A tryptophan juts from one of the helices that line this site on TsaB, the tRNA threonylcarbamoyladenosine biosynthesis protein of Aquisalimonas. Here a 65-residue minibinder is altered against that site, one mutation per round. Every structure and binding effect described comes from prediction, and none has been measured.

Target sequence: MLALDAVTDACSVAVHDGDRVFCRFAVMPRQHAARMLPLIDEVLEEAGLVAADLGAVAWGHGPGAFTGVRIAAGVVQGIAWSRELPVVGVSTLAALAQGAYRRHGVRTVWSALDARMGEVYWGGYVLEEGADVMVAAVPDCVGDPAQVPVSRALADAAGIGTGWQAYRQALTERVGSPALVDGEALPDARDMLPLARHALRAGQWTTARDAAPVYLRDRVTG

Starting binder: FPNIKEESLEELSKIDVDSPDAEEQAAEFIQKNYGDQFPSPQEIEDQGQIAVWIMKRFVRPLLEQ

Structure prediction before any mutation:
Amino acid sequence: MLALDAVTDACSVAVHDGDRVFCRFAVMPRQHAARMLPLIDEVLEEAGLVAADLGAVAWGHGPGAFTGVRIAAGVVQGIAWSRELPVVGVSTLAALAQGAYRRHGVRTVWSALDARMGEVYWGGYVLEEGADVMVAAVPDCVGDPAQVPVSRALADAAGIGTGWQAYRQALTERVGSPALVDGEALPDARDMLPLARHALRAGQWTTARDAAPVYLRDRVTG
Amino acid sequence: FPNIKEESLEELSKIDVDSPDAEEQAAEFIQKNYGDQFPSPQEIEDQGQIAVWIMKRFVRPLLEQ
């Protein structure tokens, strides 16, 4: 399975060959195809894999930067269409939570990305024990940091992502002070692999045609 | 590429991916056929680079040497 993400200032790719994970992660000022494509080539070469070896493609489908999500969508659609592969879109907020589990062993996460314009992309995640994947307890949304959804299931949650750096006081007043805050965390394609494998086993995938970005800011009618 | 047609795929596949202007040819094709779906010239250029890369890595290996 190949996973890729360009939704934030980070551009990352990861591949799982059934045994090992090979990954690249780079921080860049603007997302470009010229930056992502070599990273994919590098992880495939390091893994000793070619295009024919891929069984599925995963991607960070948002929320996040508009241009980066479209680059990722184009790459995913092209790969999956050419090889008739299943596609799994992964929430970038879910990937933040999964990365916090990997790095810190936290089981509950308030994921927050700075959405600019005084808003935050917000989601609440809890570890599904046994599967060791983060699942949404509070669905992804966008809004005022002072008015984000709350849940008692996340009373002990870590605060992860750039929304916590940008709006720490408002979020702390809203949901309390997390024992762990990482306001510099960015989504990483390596953390999308376990989420996407879990979704794929549950039959939650699409064709290349239906692989579309999630645009939370334009979904006010939802 | 959602909404891509079979005749568009045939035209795109005729690009010599090894030519020095292959990405420019792909971008011109995308501008001509899908330009209203991409709001900026930079996005057209990115899609052209992606198209050539897909053809080299995923399509051409199916078409023999």
């Amino acid at each position: 399975m190949l996973a890729l993400d360009a939704v934030t200032d980070a551009c990352s790719v990861a591949v799982h060959d059934g045994d090992r994970v090979f990954c690249r992660f780079a921080v860049m000022p603007r997302q470009h195809a010229a930056r992502m494509l070599p990273l994919i080539d590098e992880v495939l070469e390091e893994a000793g894999l070619v295009a024919a070896d891929l069984g599925a493609v995963a991607w960070g489908h948002g929320p996040g930067a508009f241009t980066g999500v479209r680059i990722a969508a184009g790459v995913v659609q092209g790969i999956a269409w050419s090889r008739e592969l299943p596609v799994v879109g992964v929430s970038t907020l879910a990937a933040l939570a999964q990365g916090a589990y990997r790095r810190h062993g936290v089981r509950t996460v308030w994921s927050a990305l700075d959405a600019r314009m005084g808003e935050v992309y917000w989601g609440g995640y809890v570890l599904e024990e046994g599967a060791d994947v983060m699942v949404a307890a509070v669905p992804d949304c966008v809004g005022d940091p002072a008015q984000v959804p709350v849940s008692r299931a996340l009373a002990d949650a870590a605060g992860i992502g750039t929304g916590w750096q940008a709006y720490r006081q408002a979020l702390t007043e809203r949901v309390g002070s997390p024992a762990l805050v990482d306001g510099e965390a960015l989504p990483d394609a390596r953390d999308m692999l376990p989420l996407a494998r879990h979704a794929l086993r549950a039959g939650q995938w699409t064709t290349a045609r239906d692989a579309a970005p999630v645009y939370l800011r334009d979904r006010v009618t939802g | 590429f959602p909404n891509i047609k079979e005749e568009s795929l045939e035209e795109l596949s005729k690009i010599d991916v090894d030519s020095p202007d292959a990405e420019e040819q792909a971008a011109e094709f995308i501008q001509k056929n899908y330009g209203d779906q991409f709001p900026s010239p930079q996005e057209i250029e990115d899609q052209g680079q992606i198209a050539v890369w897909i053809m080299k890595r995923f399509v051409r290996p199916l078409l023999e040497q």

The tryptophan is target W81, and L9 on the binder's first helix rests against it. Most other contacts come from the third helix, which lays I50, W53, I54 and F58 along a largely nonpolar surface, with salt bridges from binder E43 to target R70 and from binder R57 to target D41. This design begins as the current lead, and a mutation is carried forward only if it improves on the lead.

## Round 1: I50S

Binder I50, midway along the third helix, sits against target A33, G74 and V75. With serine in its place, the modelled interface deteriorates sharply.

The variant cannot be placed reliably on the target, so its contacts are unknown. A patch of small nonpolar residues probably needs the binder to supply hydrophobic bulk, which a short, polar serine cannot do.

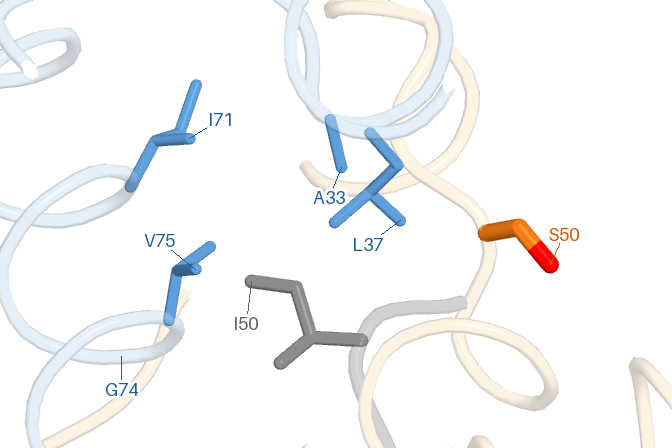
I50S laid onto the earlier pose, with the old side chain in gray, the new one in orange and target A33, G74 and V75 in blue. Dashes in these pictures mark polar contacts in a single prediction; the description keeps to bonds found in a majority of the models.

## Round 2: W53Y

A turn further on, binder W53 covers target L37, I40, D41 and I79 and hydrogen-bonds to D41. Tyrosine is predicted to be tolerated, without a gain, so tryptophan stays.

The smaller ring gives up I79 but keeps the other contacts, including the hydrogen bond. An aromatic ring carrying a donor seems to be enough here.

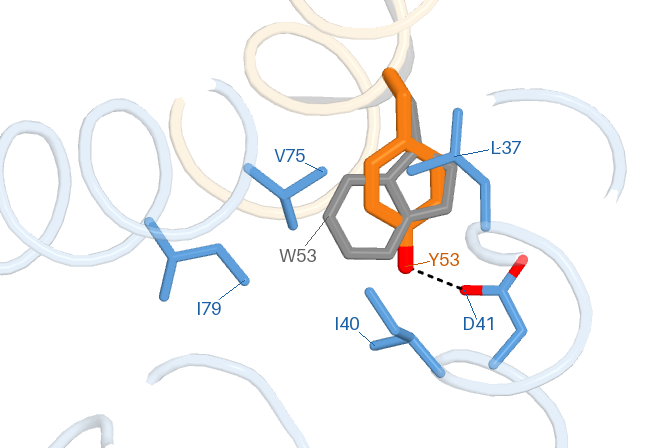
W53Y beside target L37, I40, D41 and I79.

## Round 3: Q47M

Binder Q47, on the third helix, only grazes target R70 and G74. Changing it to methionine gives a design that scores about level with the current lead, and it is not kept.

Methionine settles against target I71, but the added packing may be too peripheral to matter.

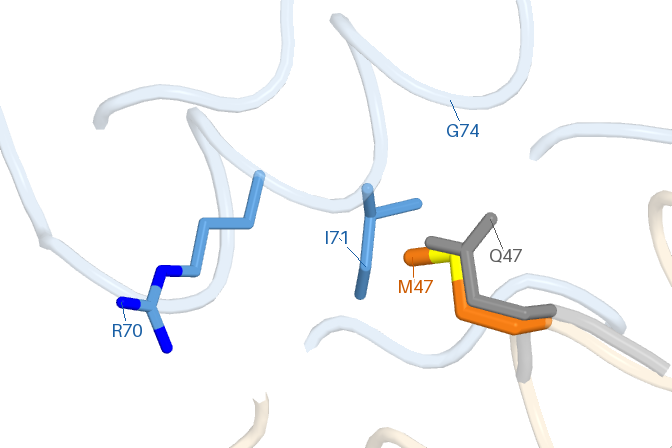
Q47M near target R70, I71 and G74.

## Round 4: Q49Y

Tyrosine replaces binder Q49, which reaches from the third helix to hydrogen-bond with the backbone of target A34. The mutation is expected to hurt.

The ring lies on target L37, and the bond to A34 is gone. Binder R57 gains packing with target D41, but binder D46 loses its bond to the target A33 backbone and I50 loses contact with A33. The bulky ring may be nudging this stretch of helix out of position.

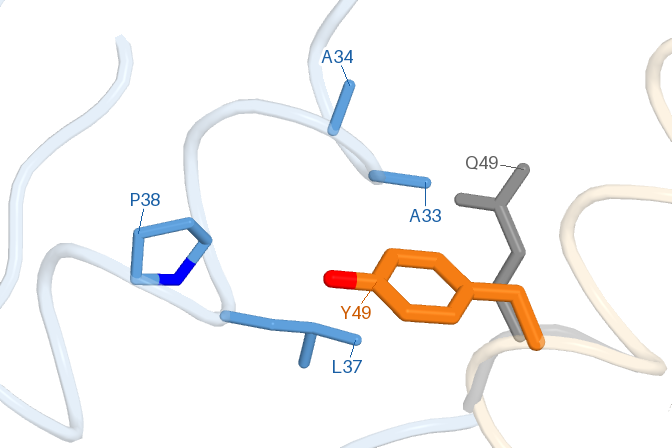
Q49Y with target A33, A34, L37 and P38.

## Round 5: F58Y

Late in the third helix, binder F58 nestles among target A51, L54, I79 and R83. Adding a hydroxyl to make tyrosine yields a variant that scores below the current lead.

The ring loses target L54 while holding the others, and binder R57 picks up packing with target D41. Presumably the leucine end of this pocket is a poor place for a polar tip.

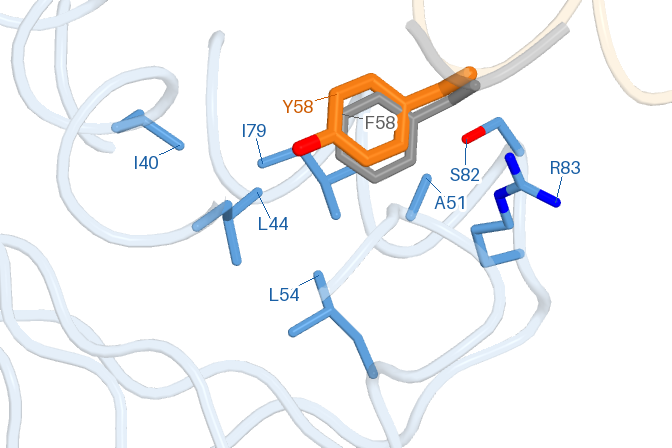
F58Y among target A51, L54, I79 and R83.

## Round 6: Q49I

Binder Q49, with its hydrogen bond to the target A34 backbone, now becomes isoleucine. Predicted binding is essentially unchanged, and glutamine remains.

Isoleucine just brushes target L37, and the backbone bonds to target A34 and A33 both disappear. Since tyrosine loses those same bonds, its penalty more likely comes from its size than from their absence.

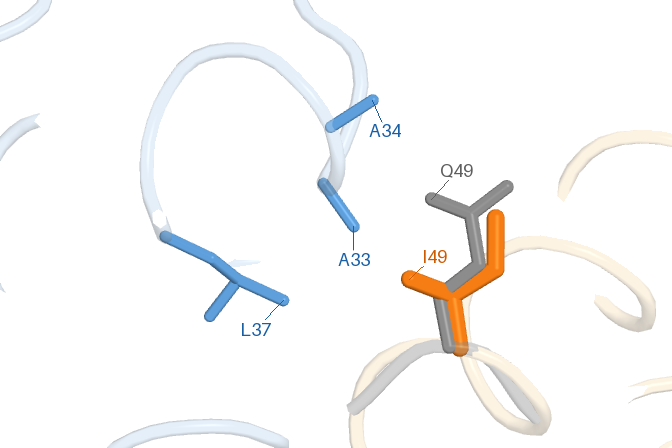
Q49I alongside target A33, A34 and L37.

## Round 7: I50M

Methionine takes the place of binder I50 over target A33, G74 and V75. The result is expected to be a weaker binder.

It keeps those contacts and extends to target L37, while binder R57 packs against target D41. However, binder D46 and Q49 lose their bonds to the target backbone, and D46 comes away from target I71. Hydrophobicity alone appears insufficient: the longer chain may disturb neighbours that compact isoleucine leaves in place.

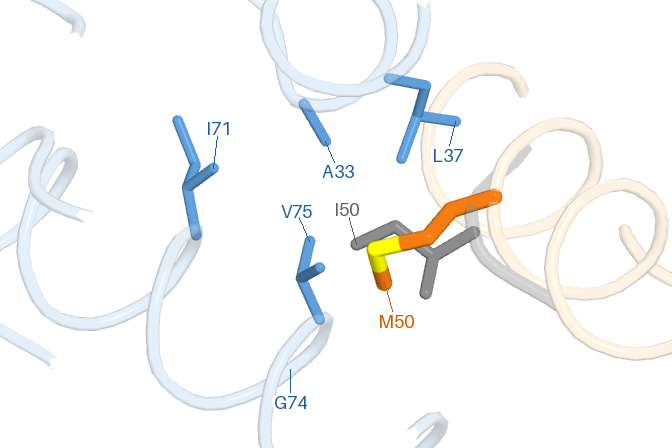
I50M over target A33, L37, G74 and V75.

## Round 8: L9F

On the first helix, binder L9 touches only target W81. Mutating it to phenylalanine is predicted to be advantageous, and this variant becomes the current lead.

The ring spans target Q77, G78 and W81. Glycine leaves room on a helix surface, and a flat aromatic probably covers that space better than leucine. Elsewhere, binder F38, I50 and M55 gain packing with target R70, L37 and W81, respectively, although binder Q49 loses its bond to target A34.

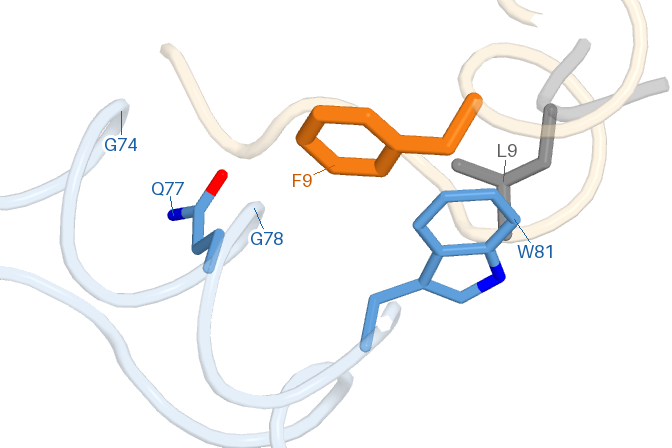
L9F with target Q77, G78 and W81, the old binder laid onto the new pose.

## Round 9: E6Q

In the current lead, binder E6 on the first helix leans on target W81 and forms a salt bridge with target R209. Glutamine makes little predicted difference and is not adopted.

The neutral side chain lies against target W81, A208 and R209. Either this packing offsets the lost charge pair, or the salt bridge contributes little.

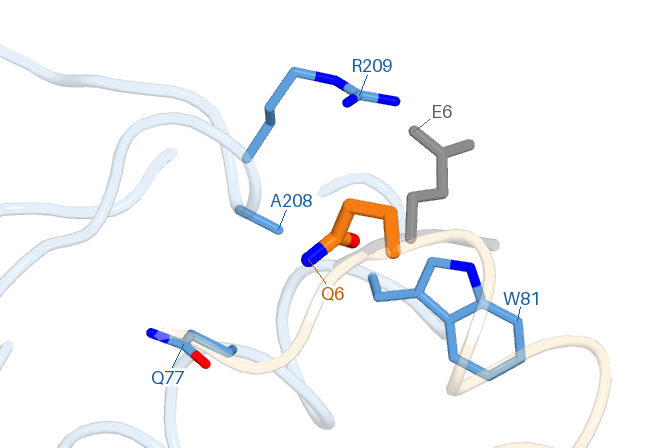
E6Q next to target W81, A208 and R209.

## Round 10: E43G

Early in the third helix, binder E43 contacts target T67 and R70, hydrogen-bonding to the threonine and pairing with the arginine's charge. Cutting it back to glycine is predicted to be damaging.

Glycine makes no lasting contact. Binder F38 and Q47 also let go of target R70, and I50 of target L37, though the binder Q37 backbone gains a bond to R70. Losing the salt bridge is a plausible cause, and glycine may loosen the helix too.

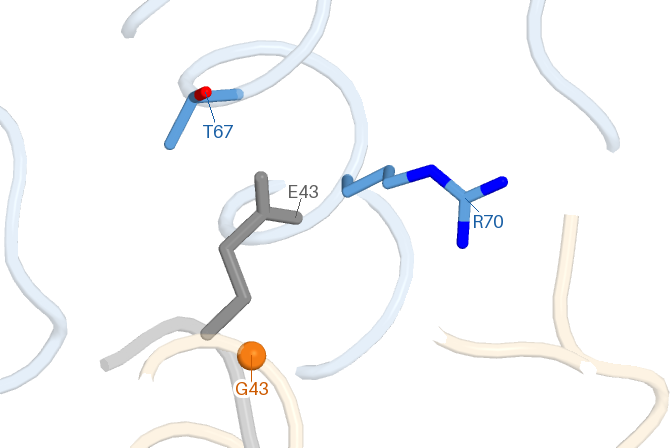
E43G facing target T67 and R70.

## Round 11: N3H

Binder N3, in the N-terminal loop, hydrogen-bonds to target Q77 and the backbone of target R209. With histidine there, the modelled interface holds steady, so asparagine is retained.

Histidine still bonds to Q77, packs against Q77 and R209, and finds a different backbone partner in target A211. This looks like an even trade between polar side chains.

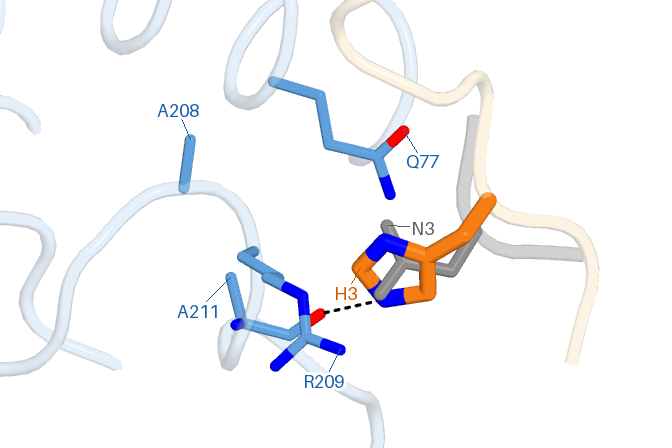
N3H near target Q77, R209 and A211.

## Round 12: I54H

Binder I54, on the third helix, lies over target G78 and I79. The histidine variant scores below the current lead.

Histidine hydrogen-bonds to target S82 and the G78 backbone and packs against G78 and W81, but leaves I79. Binder W53, R57 and L62 gain packing, while M55 loses target W81 and the hydrogen bonds from E43 and Q47 break. The new polar bonds probably fail to repay the cost of burying histidine and losing the aliphatic fit.

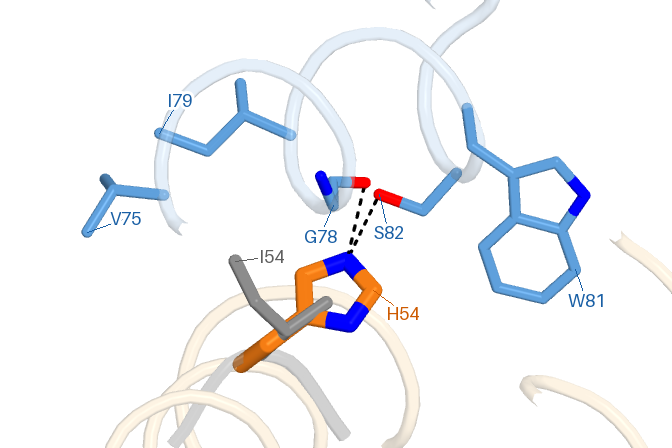
I54H with target G78, I79, W81 and S82.

## Round 13: D46G

From the third helix, binder D46 tucks against target H32, A33 and I71 and hydrogen-bonds to the A33 backbone. Glycine here is expected to hurt.

Only a faint contact with A33 survives, and binder E43 loses its bond to target T67 as I50 parts from target I71. The backbone bond is dispensable in round 6, so lost packing or a less stable helix is the likelier explanation.

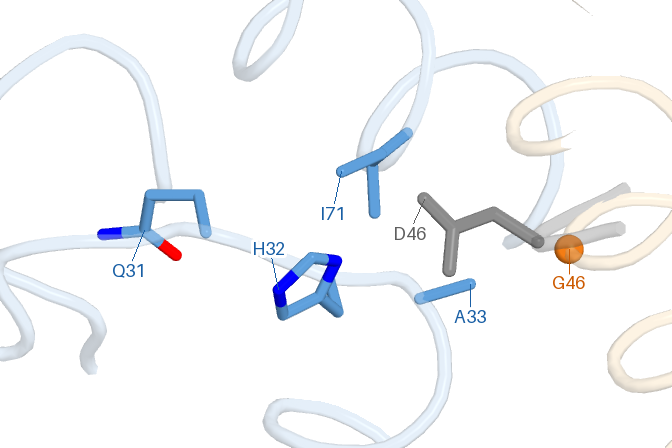
D46G beside target H32, A33 and I71.

## Round 14: I54G

This mutation removes the side chain of binder I54 from its seat on target G78 and I79. The variant is expected to be a much weaker binder.

Glycine scarcely reaches G78. Binder F9 also loses target G78, F38 loses target R70, and E43 loses its bond to target T67. Glycine opposite glycine probably leaves a cavity at the heart of the interface, besides weakening the helix.

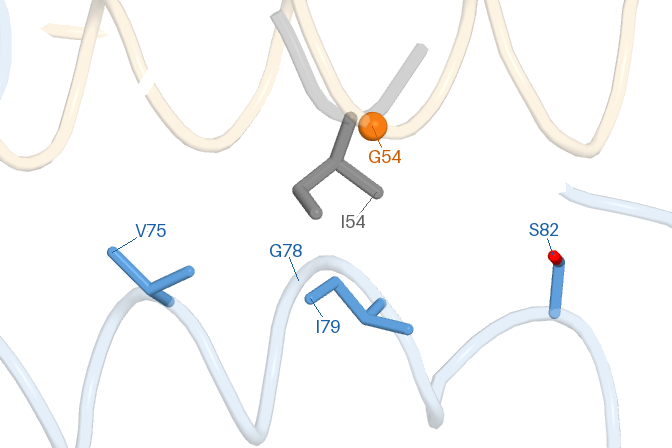
I54G opposite target G78 and I79.

## Round 15: F38I

Binder F38, in the loop before the third helix, rests on target R70. When it becomes isoleucine, the modelled interface deteriorates.

Isoleucine finds no stable contact, binder E43 separates from target T67, and binder F1 from target P213, although N3 adds packing with target Q77. An aromatic face suits arginine's flat, charged end, and a shorter branched chain probably cannot substitute.

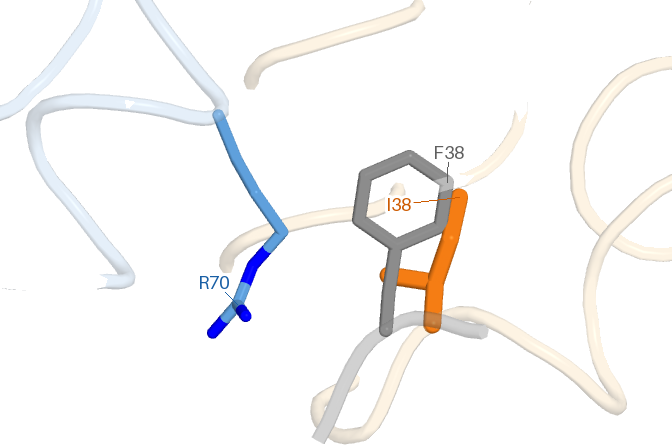
F38I near target R70.

## Round 16: K5W

Binder K5, on the first helix, has no persistent contact with the target. Tryptophan is expected to help, and it joins F9 in the current lead.

The indole spreads across target Q77, G78 and W81, and the residue's backbone hydrogen-bonds to Q77. Binder F1 gains packing with target G74, while Q37 and Q42 gain bonds to target R70 and H32. In exchange, binder F9 cedes G78, P39 leaves R70, and E43 loses its bond to target T67. The benefit probably comes from putting a broad ring on this patch from a previously idle position.

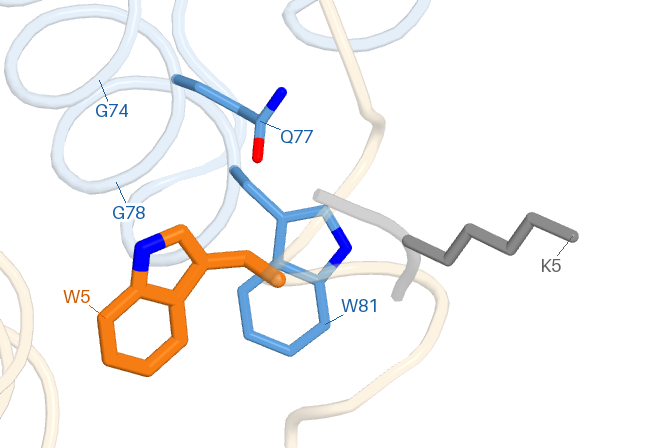
K5W with target Q77, G78 and W81, the old binder laid onto the new pose.

## Round 17: I50W

Binder I50 now contacts target A33, I71 and V75. Enlarging it to tryptophan is predicted to be severely damaging, and isoleucine stays.

The ring keeps those partners and adds target L37. At the binder's N-terminus, F1 gains packing with target Q77, but P2 and I4 lose their backbone bonds to it and N3 leaves target R209. An oversized side chain may shift the whole binder, consistent with a position that needs a close match in shape.

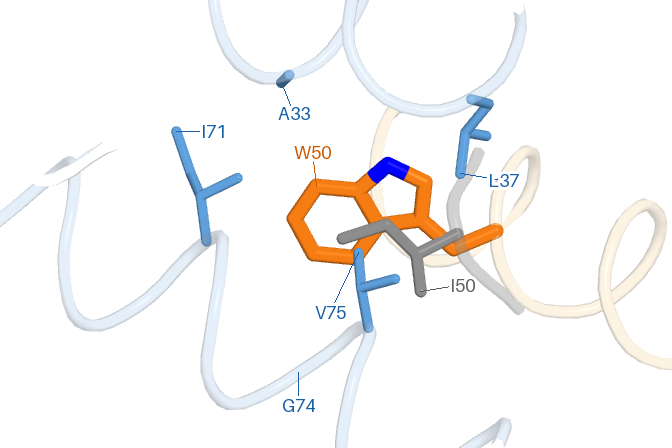
I50W among target A33, L37, I71 and V75.

## The final design

The best design carries L9F and K5W. It scores far above the starting binder, and its interface is predicted with confidence.

Final binder: FPNIWEESFEELSKIDVDSPDAEEQAAEFIQKNYGDQFPSPQEIEDQGQIAVWIMKRFVRPLLEQ

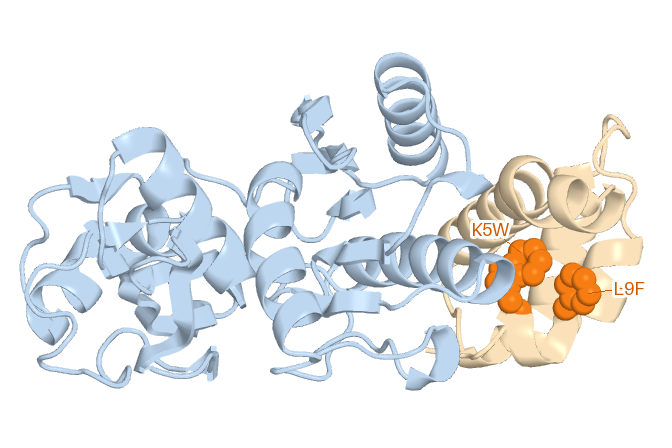
The whole final complex, with the target in pale blue, the binder in pale orange and the K5W and L9F side chains as orange spheres.

## What this target wants

The predictions favor a helix that presents compact hydrophobic side chains to the target surface around A33, V75, G78 and I79. Isoleucine is the best residue tried at binder positions 50 and 54, where smaller, more polar or longer replacements all fare worse. Alongside them, position 53 accepts tryptophan or tyrosine bonded to target D41, and position 58 prefers phenylalanine to tyrosine.

At the polar end, the models favor keeping binder D46 against target H32 and A33, and both acidic E43 and aromatic F38 against target R70. The predicted gains come from aromatic rings at binder positions 5 and 9, on the patch formed by target Q77, G78 and W81. Positions 3, 6, 47 and 49 allow some variation, though tyrosine at 49 is disfavored. The predictions argue against glycine on the contact face of the third helix, and against gaining local contacts at the expense of the fit of its hydrophobic core.